Scientist: The target is the copper chaperone CopZ from Desulfotruncus: MSEYNHMGVPVVKSVLFEVKGMNTPEDRINVMNAIHKYSGVLFIDVNMHEEKVKVDYDPNNITIGDMCRYIESENYIVDVLSDS

The starting antibody Fv, with heavy (HC) and light (LC) chains each numbered sequentially, is: VH: EVQLQQSGAELVRPGASVKLSCTASGFTITNASMHWVKQRPEQGLEWIGRIVPKRNYIEYDPSFQGKATITADTSSNTAYLELSSLTSEDTAVYYCTRTEAGGEAPMDYWGQGTSVTVSS VL: DIQMTQSPASLSASVGETVTITCRASGNVYDNLAWYQQKQGKSPQLLVYNADDLEDGVPSRFSGSGSGTQYSLKINSLQPEDFGSYYCQHYLGLRSWTFGGGTKLEVK

The two are predicted to dock like this:
């Protein structure tokens, strides 16, 4: 479902993931690449210490479920902590 | 061809322990997630837990905490399920199954199942 | 954790009929949902994954649909080999990968 604000600008949504298995700088890169492989991702913040990944995205181009599956395809364990 | 070969049927006494095995061929368990599923006679499927060897991660359903221990030996490509303090409620068929790390396929290959019977 | 409520628990149908089995999750599973078939005396087999993706080799008369918390498996034009039990399951990350209670599909 496409979402636009009253100015006709697409609504950006956010999701916060918990991601287990990120232990090295290569893991940060792998997770970012998995999420960025497809269009619709606007911003990624990876916090290795807290094991959290925040993503701002365009829901018209990518879904939360897609992102979960992309990250898990690299053998990380992903859960959704919150979405907006 | 992917196959999961499970160990043979077990007849055990209450209070004992049993260790079941699941040997994989056609893939390496290092790059997969290995799961165990319980099915009591004439009942549904219950997820016990999983092991993800590449990430050294093991997870259990809360109802199996303290009952089940899942391990893996990557050198023999084998996953294990140990059940402790057996009671009649543990009488079931136990399946091993995998999820492929490179896909979003859930449990795409299943072992043949191991029957465990707990009797006095 | 997410509870999976599957309905109906049992269903009688004739060959050639179309049936629908439903699964309701107590929380959003973000299309991380699969359907399995288990014939009597055999291991479960994957039919549908990611809510609506058909596993290779599964007949096209099977289809999955849904999103969020509500999902369905539809079987068009039932065949004799389709009778058995069906289970939904979610596989969302750090939660128990719970199965629905099952639906036993019997010949009428």
């Amino acid at each position: 479902m496409s979402e636009y604000n009253h100015m006709g600008v697409p609504v950006v949504k956010s999701v916060l993931f918990e991601v287990k298995g990120m232990n090295t700088p290569e893991d940060r890169i792998n997770v970012m690449n998995a999420i960025h492989k497809y269009s619709g991702v606007l911003f990624i913040d990876v916090n290795m210490h807290e094991e959290k990944v925040k993503v701002d995205y365009d829901p018209n181009n990518i879904t939360i479920g897609d992102m979960c599956r992309y990250i898990e395809s690299e053998n990380y364990i992903v859960d959704v902590l919150s979405d907006s | 061809e992917v196959q999961l070969q499970q160990s043979g049927a077990e007849l055990v006494r209450p209070g004992a322990s049993v260790k079941l095995s699941c040997t994989a061929s056609g893939f390496t368990i290092t790059n997969a997630s290995m799961h165990w599923v319980k099915q009591r006679p004439e009942q549904g499927l219950e997820w016990i837990g999983r092991i993800v060897p590449k990430r050294n991660y093991i997870e259990y359903d809360p109802s199996f905490q303290g009952k089940a221990t899942i391990t893996a030996d990557t050198s023999s490509n084998t996953a294990y399920l140990e059940l402790s303090s057996l009671t009649s409620e543990d009488t079931a068929v136990y399946y091993c199954t995998r999820t492929e790390a490179g896909g979003e396929a859930p449990m795409d290959y299943w072992g043949q199942g191991t029957s465990v019977t707990v009797s006095s | 954790d997410i509870q999976m409520t599957q309905s109906p628990a049992s269903l009688s149908a004739s060959v050639g009929e179309t049936v629908t089995i439903t699964c309701r999750a107590s929380g959003n599973v973000y299309d991380n949902l699969a359907w399995y078939q288990q014939k009597q005396g055999k291991s479960p087999q994957l039919l549908v994954y990611n809510a609506d993706d058909l596993e290779d080799g599964v007949p096209s008369r099977f289809s999955g649909s849904g999103s969020g918390t509500q999902y369905s498996l539809k079987i068009n034009s039932l065949q004799p080999e389709d009778f058995g039990s069906y289970y939904c399951q979610h596989y969302l990350g750090l939660r128990s990968w719970t199965f629905g209670g099952g639906t036993k599909l019997e010949v009428k």

Colleague: Every structure and binding effect we discuss is computed, not measured.

Scientist: What happens with HC Y57V and LC Y30I/N50D?

Colleague: That variant scores far below the starting design. Originally, HC Tyr57 rests against the target's Ile77, and LC Asn50 against its Arg69. LC Tyr30 covers target Ile64 and Val80 and hydrogen-bonds to Asp83 and, through backbone, to Arg69. The variant has no reliable placement on the target, and the three changes cannot be judged separately.

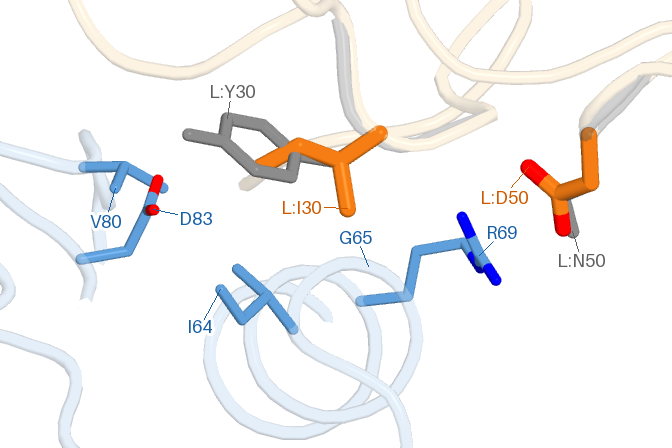
LC Y30I/N50D laid onto the earlier pose near target Ile64, Arg69, Val80 and Asp83, with old side chains gray, new ones orange and target residues blue. Throughout, dashed lines are the polar contacts of just the one model drawn; only those that persist from model to model count as bonds in the text.

Scientist: And LC N32L, in CDR-L1?

Colleague: It scores level with the starting design, which we keep. LC Asn32 only grazes the target's Gly65, Cys68 and Arg69. Leucine settles against Cys68 and Arg69, but that closer fit brings no predicted gain by itself.

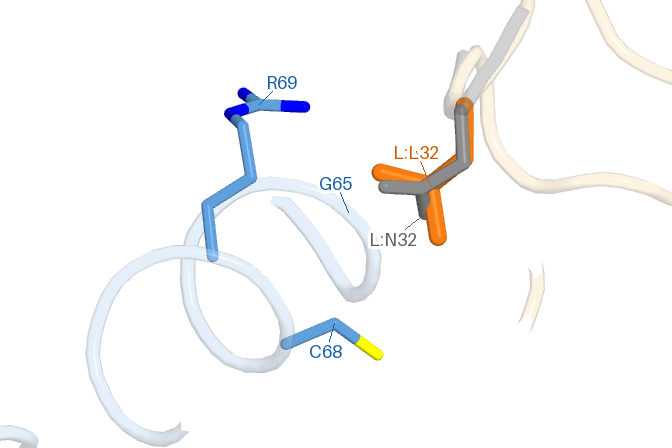
LC N32L beside target Gly65, Cys68 and Arg69.

Scientist: How does HC R55N, in CDR-H2, fare?

Colleague: It is a poorer predicted binder. HC Arg55 forms a salt bridge with the target's Asp27, hydrogen-bonds to Tyr76 and the backbone of Glu74 and Asn75, and lies along Asn75, Tyr76 and Ile77. Asparagine merely brushes Asn75, presumably lacking both the reach and the charge for that network.

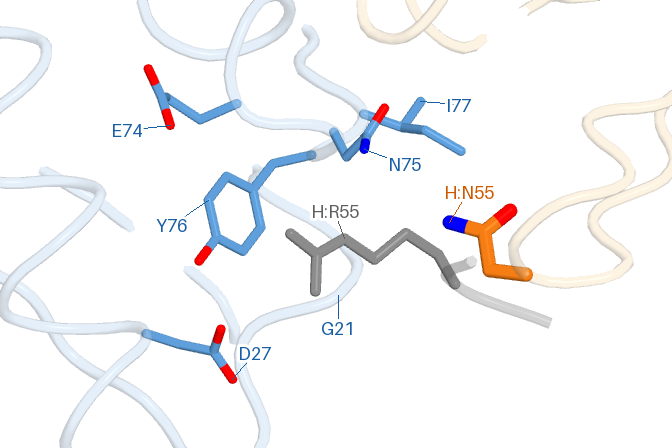
HC R55N with target Asp27, Glu74, Asn75, Tyr76 and Ile77.

Scientist: What about HC R55M with LC D31T/G93L?

Colleague: The calculation strongly disfavors it and finds no convincing pose. Methionine is long but cannot replace arginine's salt bridge. LC Asp31 only skims target Arg69, while LC Gly93 makes a backbone hydrogen bond with target Val78 that a bulky leucine might disturb. No single change can be blamed.

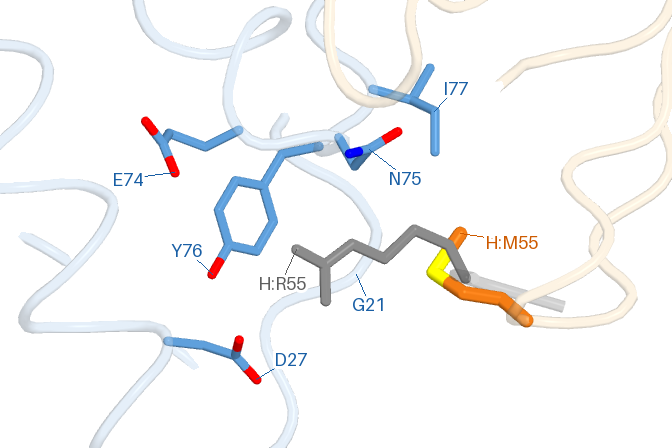
HC R55M laid onto the earlier pose, near target Asp27, Asn75 and Tyr76.

Scientist: Suppose we combine HC A101S/A105Y with LC N32L.

Colleague: This scores above the start and becomes the best design so far. In CDR-H3, Ala101 makes only glancing contact, whereas serine hydrogen-bonds to the target's Asn75 and the backbone of Ser73. HC position 105 has no lasting target contact as either alanine or tyrosine. LC Leu32 lies against target Gly65, Cys68 and Arg69, and HC Arg50 gains a salt bridge to target Glu72. Since N32L alone makes no difference, the HC changes probably contribute, but neither is isolated. All three carry forward.

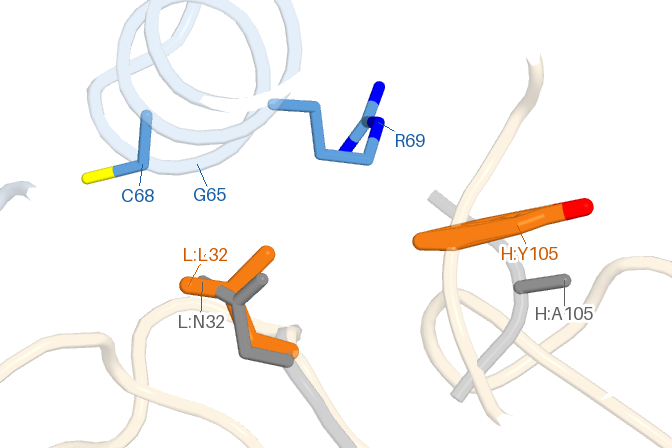
LC N32L and HC A105Y, with target Gly65, Cys68 and Arg69.

Scientist: On that design, what does HC R50H do?

Colleague: It falls below the best design so far. The salt bridge from HC Arg50 to target Glu72 disappears, and histidine holds no steady contact. Being shorter and mostly uncharged, it is probably a weak partner for that glutamate.

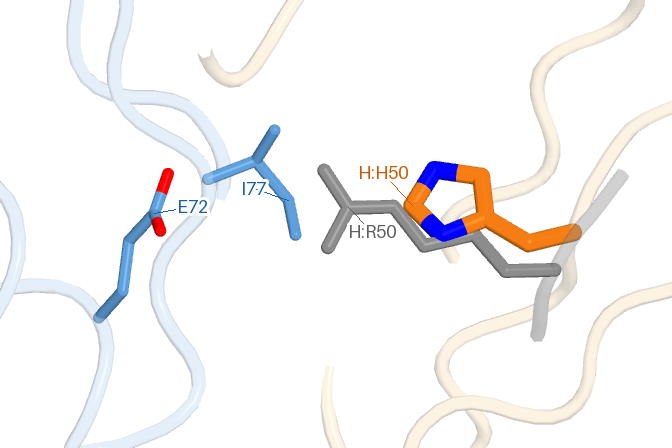
HC R50H near target Glu72 and Ile77.

Scientist: How about HC V52N with LC Y30F/L92G?

Colleague: It is a much poorer predicted binder, with no dependable pose. Phenylalanine at LC 30 lacks the hydroxyl for bonding to target Asp83. HC Val52 lightly touches target Asn75 and Ile77, and LC Leu92 sits at the edge of target Cys68 and Val78 to Val80. Those two might help shape their loops, but the combined trial cannot tell us.

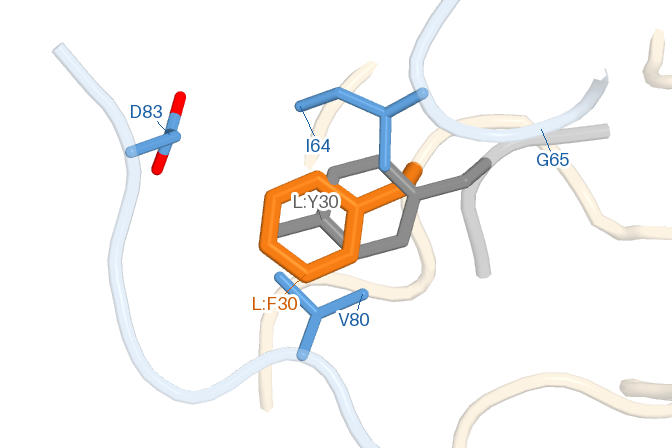
LC Y30F with target Ile64, Gly65, Val80 and Asp83.

Scientist: What comes of LC N50W, in CDR-L2?

Colleague: The calculation disfavors it. Tryptophan keeps the asparagine's contact with target Arg69 and also reaches Asp66, but LC Leu32 loses its contact with target Gly65. The large ring may disturb how the neighboring loop sits on this helix.

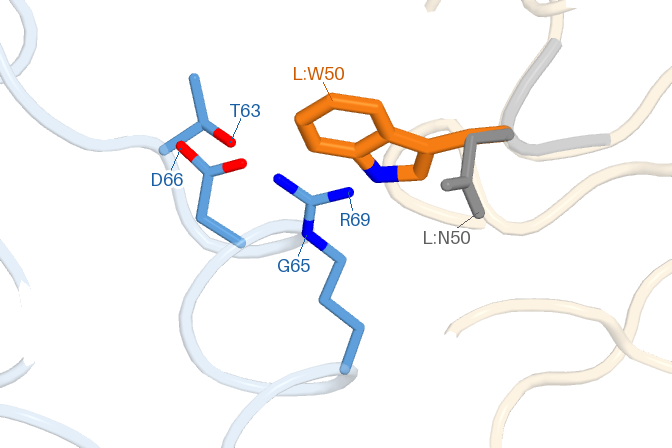
LC N50W beside target Gly65, Asp66 and Arg69.

Scientist: And HC R50Q/V52F together with LC L32F?

Colleague: That lands far below the best design so far, and its position on the target is uncertain. Glutamine at HC 50 gives up the charge that pairs with target Glu72. The phenylalanines add bulk where HC Val52 borders target Asn75 and Ile77 and where LC Leu32 meets the helix around Cys68. Lost charge, crowding or both could be responsible.

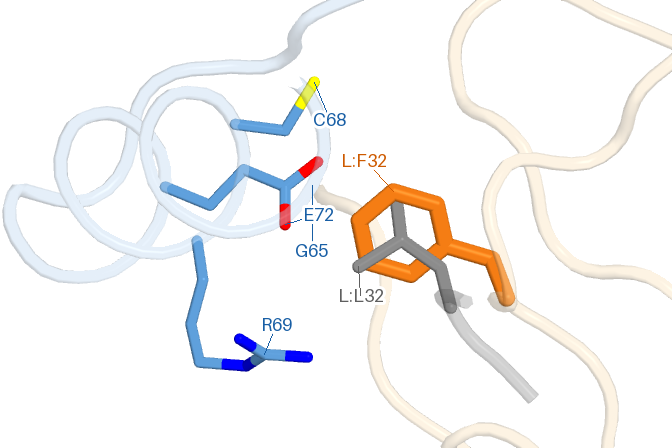
LC L32F with target Gly65, Cys68, Arg69 and Glu72.

Scientist: What does LC Y30K do?

Colleague: It is strongly disfavored in the calculation. Lysine keeps none of the tyrosine's contacts with target Ile64, Val80 and Asp83, and the binder shifts. New backbone hydrogen bonds form to target Asn23 and Asn75, but HC Arg50 loses target Glu72, HC Arg55 loses part of its hold, and HC Glu104 comes near the like-charged Glu72. I infer that the aromatic ring helps anchor the whole pose.

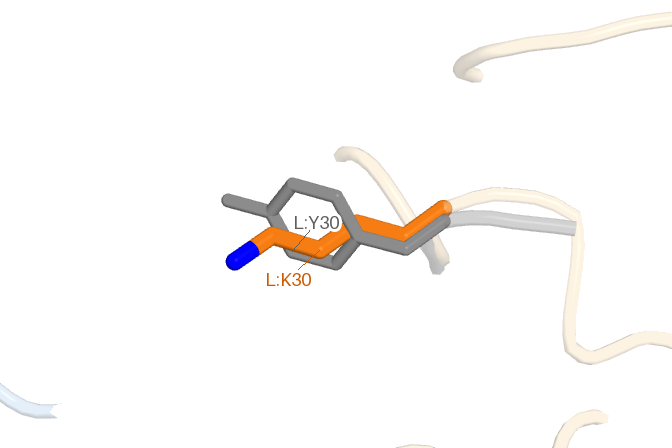
LC Y30K, with the old binder laid onto the new pose and no target residue close enough to draw.

Scientist: How does HC V52I, in CDR-H2, compare?

Colleague: It is a poorer predicted binder. Isoleucine presses on target Ile77, which valine only brushes. However, HC Arg55 loses its own contact with Ile77 and its salt bridge to target Asp27, and HC Arg50 loses its bridge to Glu72. One extra methylene seems enough to unsettle more valuable neighbors.

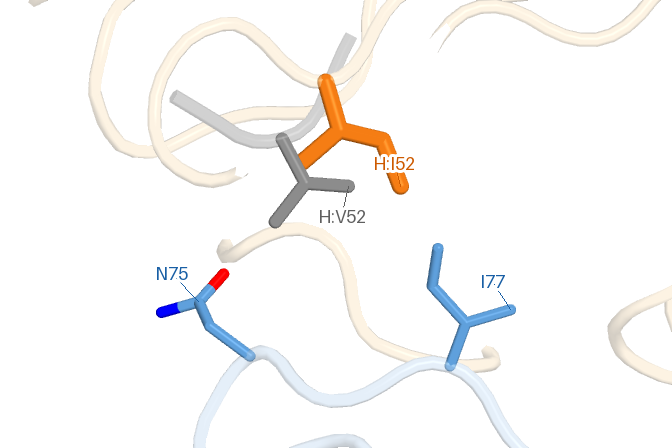
HC V52I next to target Asn75 and Ile77.

Scientist: And HC Y57S, further along that loop?

Colleague: It scores far below the best design so far. The tyrosine lies on target Ile77, while serine makes no lasting contact. Both salt bridges from HC Arg50 and Arg55 go, HC Lys54 leaves target Asn75, and HC Glu104 approaches the negative Glu72. The ring probably holds CDR-H2 in position against the target.

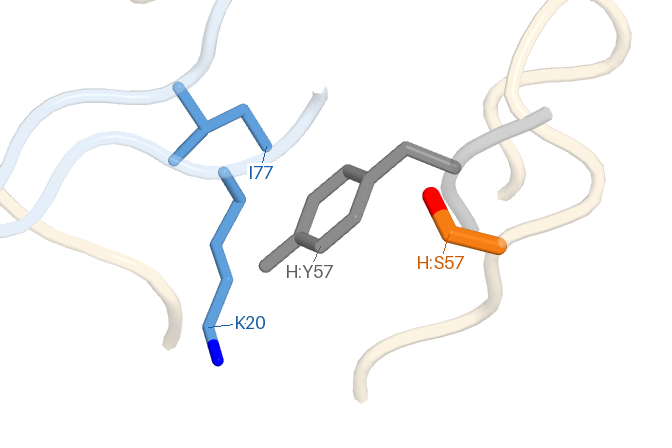
HC Y57S near target Lys20 and Ile77.

Scientist: What about LC L94S, in CDR-L3?

Colleague: The calculation favors it, so it joins the best design so far. Leucine lies against the target's Glu18, Lys20, Ile77 and Asp79, whereas serine only grazes those and Val78. The contacts do not directly explain the gain. This strand surface is largely charged, so it may suit a small polar residue better than a bulky hydrophobic one.

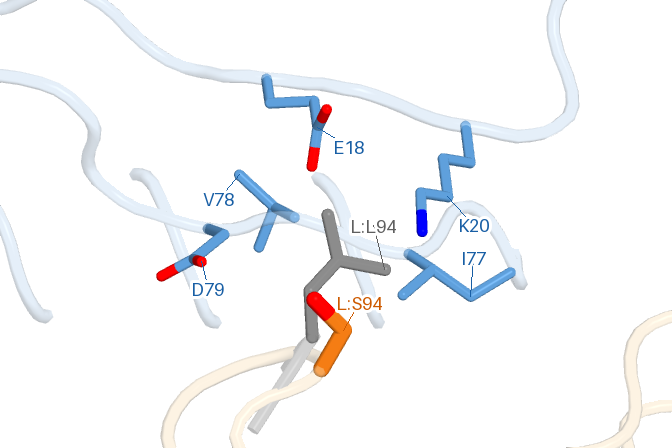
LC L94S with target Glu18, Lys20, Ile77, Val78 and Asp79.

Scientist: From there, how does LC L92D do?

Colleague: It is a far poorer predicted binder and has no trustworthy pose. LC Leu92 only skims target Cys68, Val78, Asp79 and Val80, so lost contact seems an insufficient explanation. Aspartate may put a negative charge too near Asp79 and these nonpolar residues, or the leucine may support its own loop.

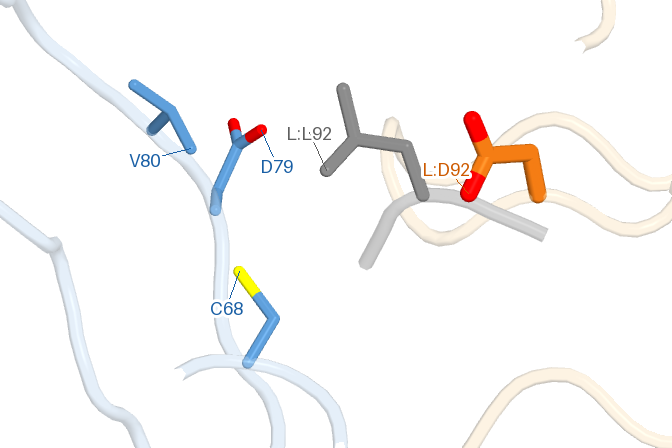
LC L92D near target Cys68, Asp79 and Val80.

Scientist: What is the result for HC R55Y?

Colleague: It scores far below the best design so far, without a credible placement. Here HC Arg55 touches target Gly21 as well as keeping its network with Asp27 and Glu74 to Ile77. Tyrosine offers bulk and a hydroxyl, but like asparagine and methionine it lacks the charged, multiple hydrogen-bond donor that this site appears to need.

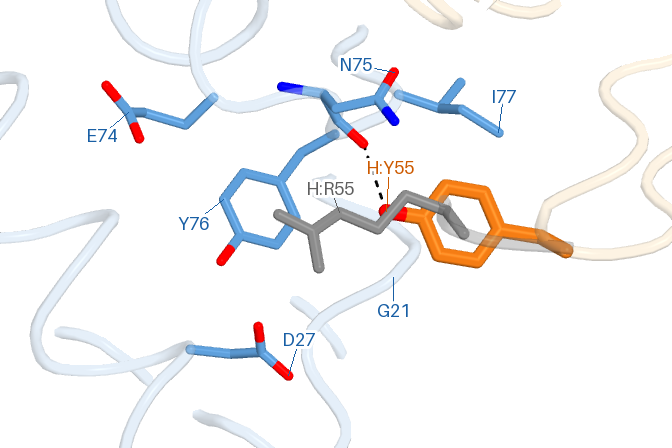
HC R55Y with target Gly21, Asp27, Asn75, Tyr76 and Ile77.

Scientist: And HC E100N, in CDR-H3?

Colleague: This is a better predicted binder, and it carries forward. Neither side chain steadily touches the target, so the effect looks indirect. HC Glu104 gains contact with target Arg69 and Ser73, and LC Ser94 gains a backbone hydrogen bond with target Val78, while HC Gly102 loses one with Ser73. Removing the charge may let CDR-H3 settle differently, or ease repulsion from an acidic target.

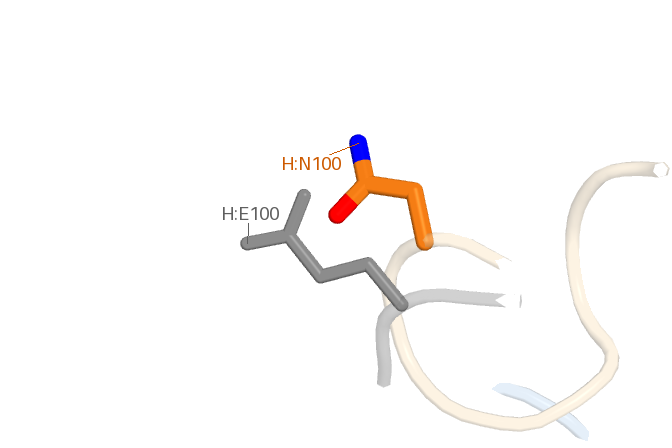
HC E100N, with no target residue close enough to draw.

Scientist: What happens with HC G102Q and LC L32H/S94A?

Colleague: The calculation disfavors the set. Glutamine at HC 102, like glycine, hardly meets the target. LC His32 trades contact with target Arg69 for a hydrogen bond to Glu72, and LC Ala94 touches target Lys20 but lacks the backbone bond to Val78. HC Arg50 moves against target Ile77 and loses its bridge to Glu72, while HC Val52 and Arg55 each lose an interaction with Asn75. Histidine might compete for Glu72, but the changes are not separated.

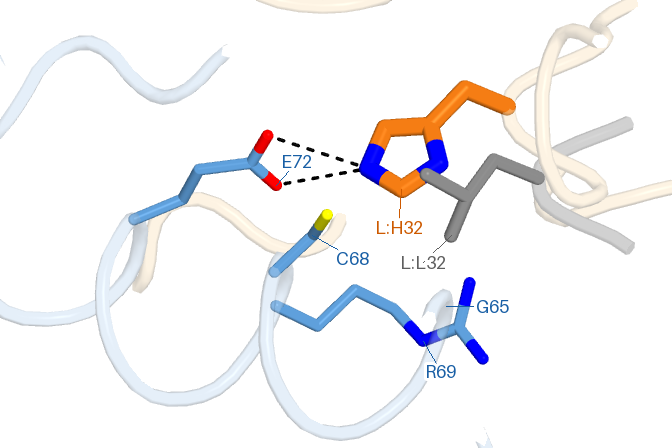
LC L32H with target Gly65, Cys68, Arg69 and Glu72.

Scientist: How about LC R95K, in CDR-L3?

Colleague: It scores about the same as the best design so far, so arginine stays. Lysine preserves the packing and salt bridge with target Asp79. It drops the hydrogen bond to the backbone of target Val80, while HC Gly103 gains a backbone bond to target Glu72. Positive charge seems to matter more here than which residue supplies it.

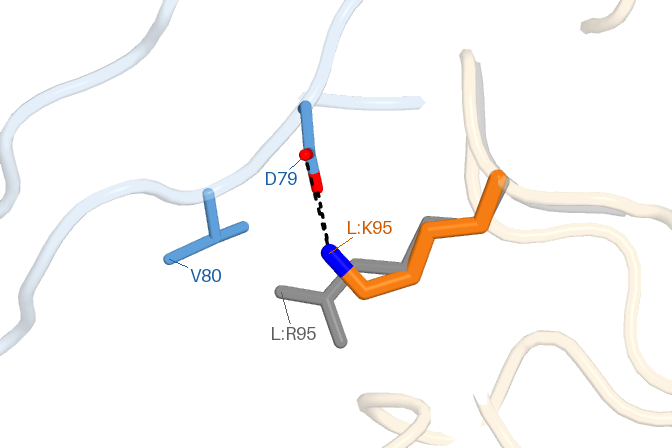
LC R95K beside target Asp79 and Val80.

Scientist: Which design comes out best overall?

Colleague: The one with HC E100N/A101S/A105Y and LC N32L/L94S. It is a far better predicted binder than the start, with a confidently modelled interface: VH: EVQLQQSGAELVRPGASVKLSCTASGFTITNASMHWVKQRPEQGLEWIGRIVPKRNYIEYDPSFQGKATITADTSSNTAYLELSSLTSEDTAVYYCTRTNSGGEYPMDYWGQGTSVTVSS VL: DIQMTQSPASLSASVGETVTITCRASGNVYDLLAWYQQKQGKSPQLLVYNADDLEDGVPSRFSGSGSGTQYSLKINSLQPEDFGSYYCQHYLGSRSWTFGGGTKLEVK

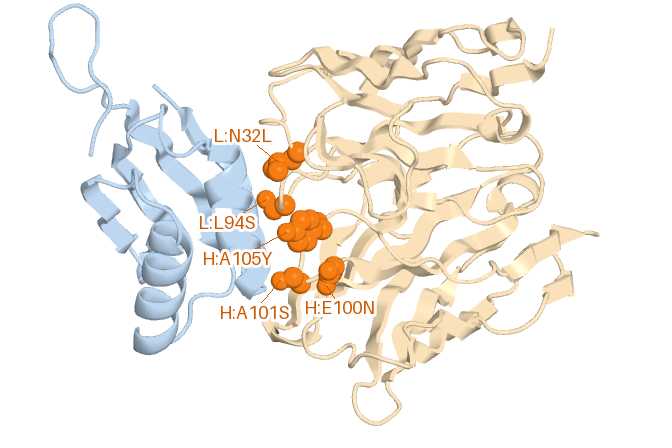
The whole final complex, with the target pale blue, the binder pale orange and side chains that differ from the start as orange spheres.

Scientist: So what does this target want from a binder?

Colleague: The predictions favor positive side chains facing its acidic residues: arginine at HC 55 for Asp27 and the loop around Asn75, arginine at HC 50 for Glu72, and arginine or lysine at LC 95 for Asp79. They also favor tyrosine at HC 57, over target Ile77 and Lys20, and at LC 30, over Ile64 and Val80 with a hydrogen bond to Asp83.

Around those anchors, modest side chains do best in the calculation: valine at HC 52, asparagine at LC 50, and serine at LC 94, whose backbone pairs with target Val78. Leucine fits at LC 32, though it brings no gain alone. In CDR-H3, neutral asparagine is preferred to glutamate at position 100, and in the final model Glu104 forms a salt bridge with target Arg69.

The predictions argue against replacing the HC arginines or the two tyrosines, putting aspartate at LC 92, or adding bulk at HC 52 or LC 50, where extra contact comes at the expense of neighboring interactions.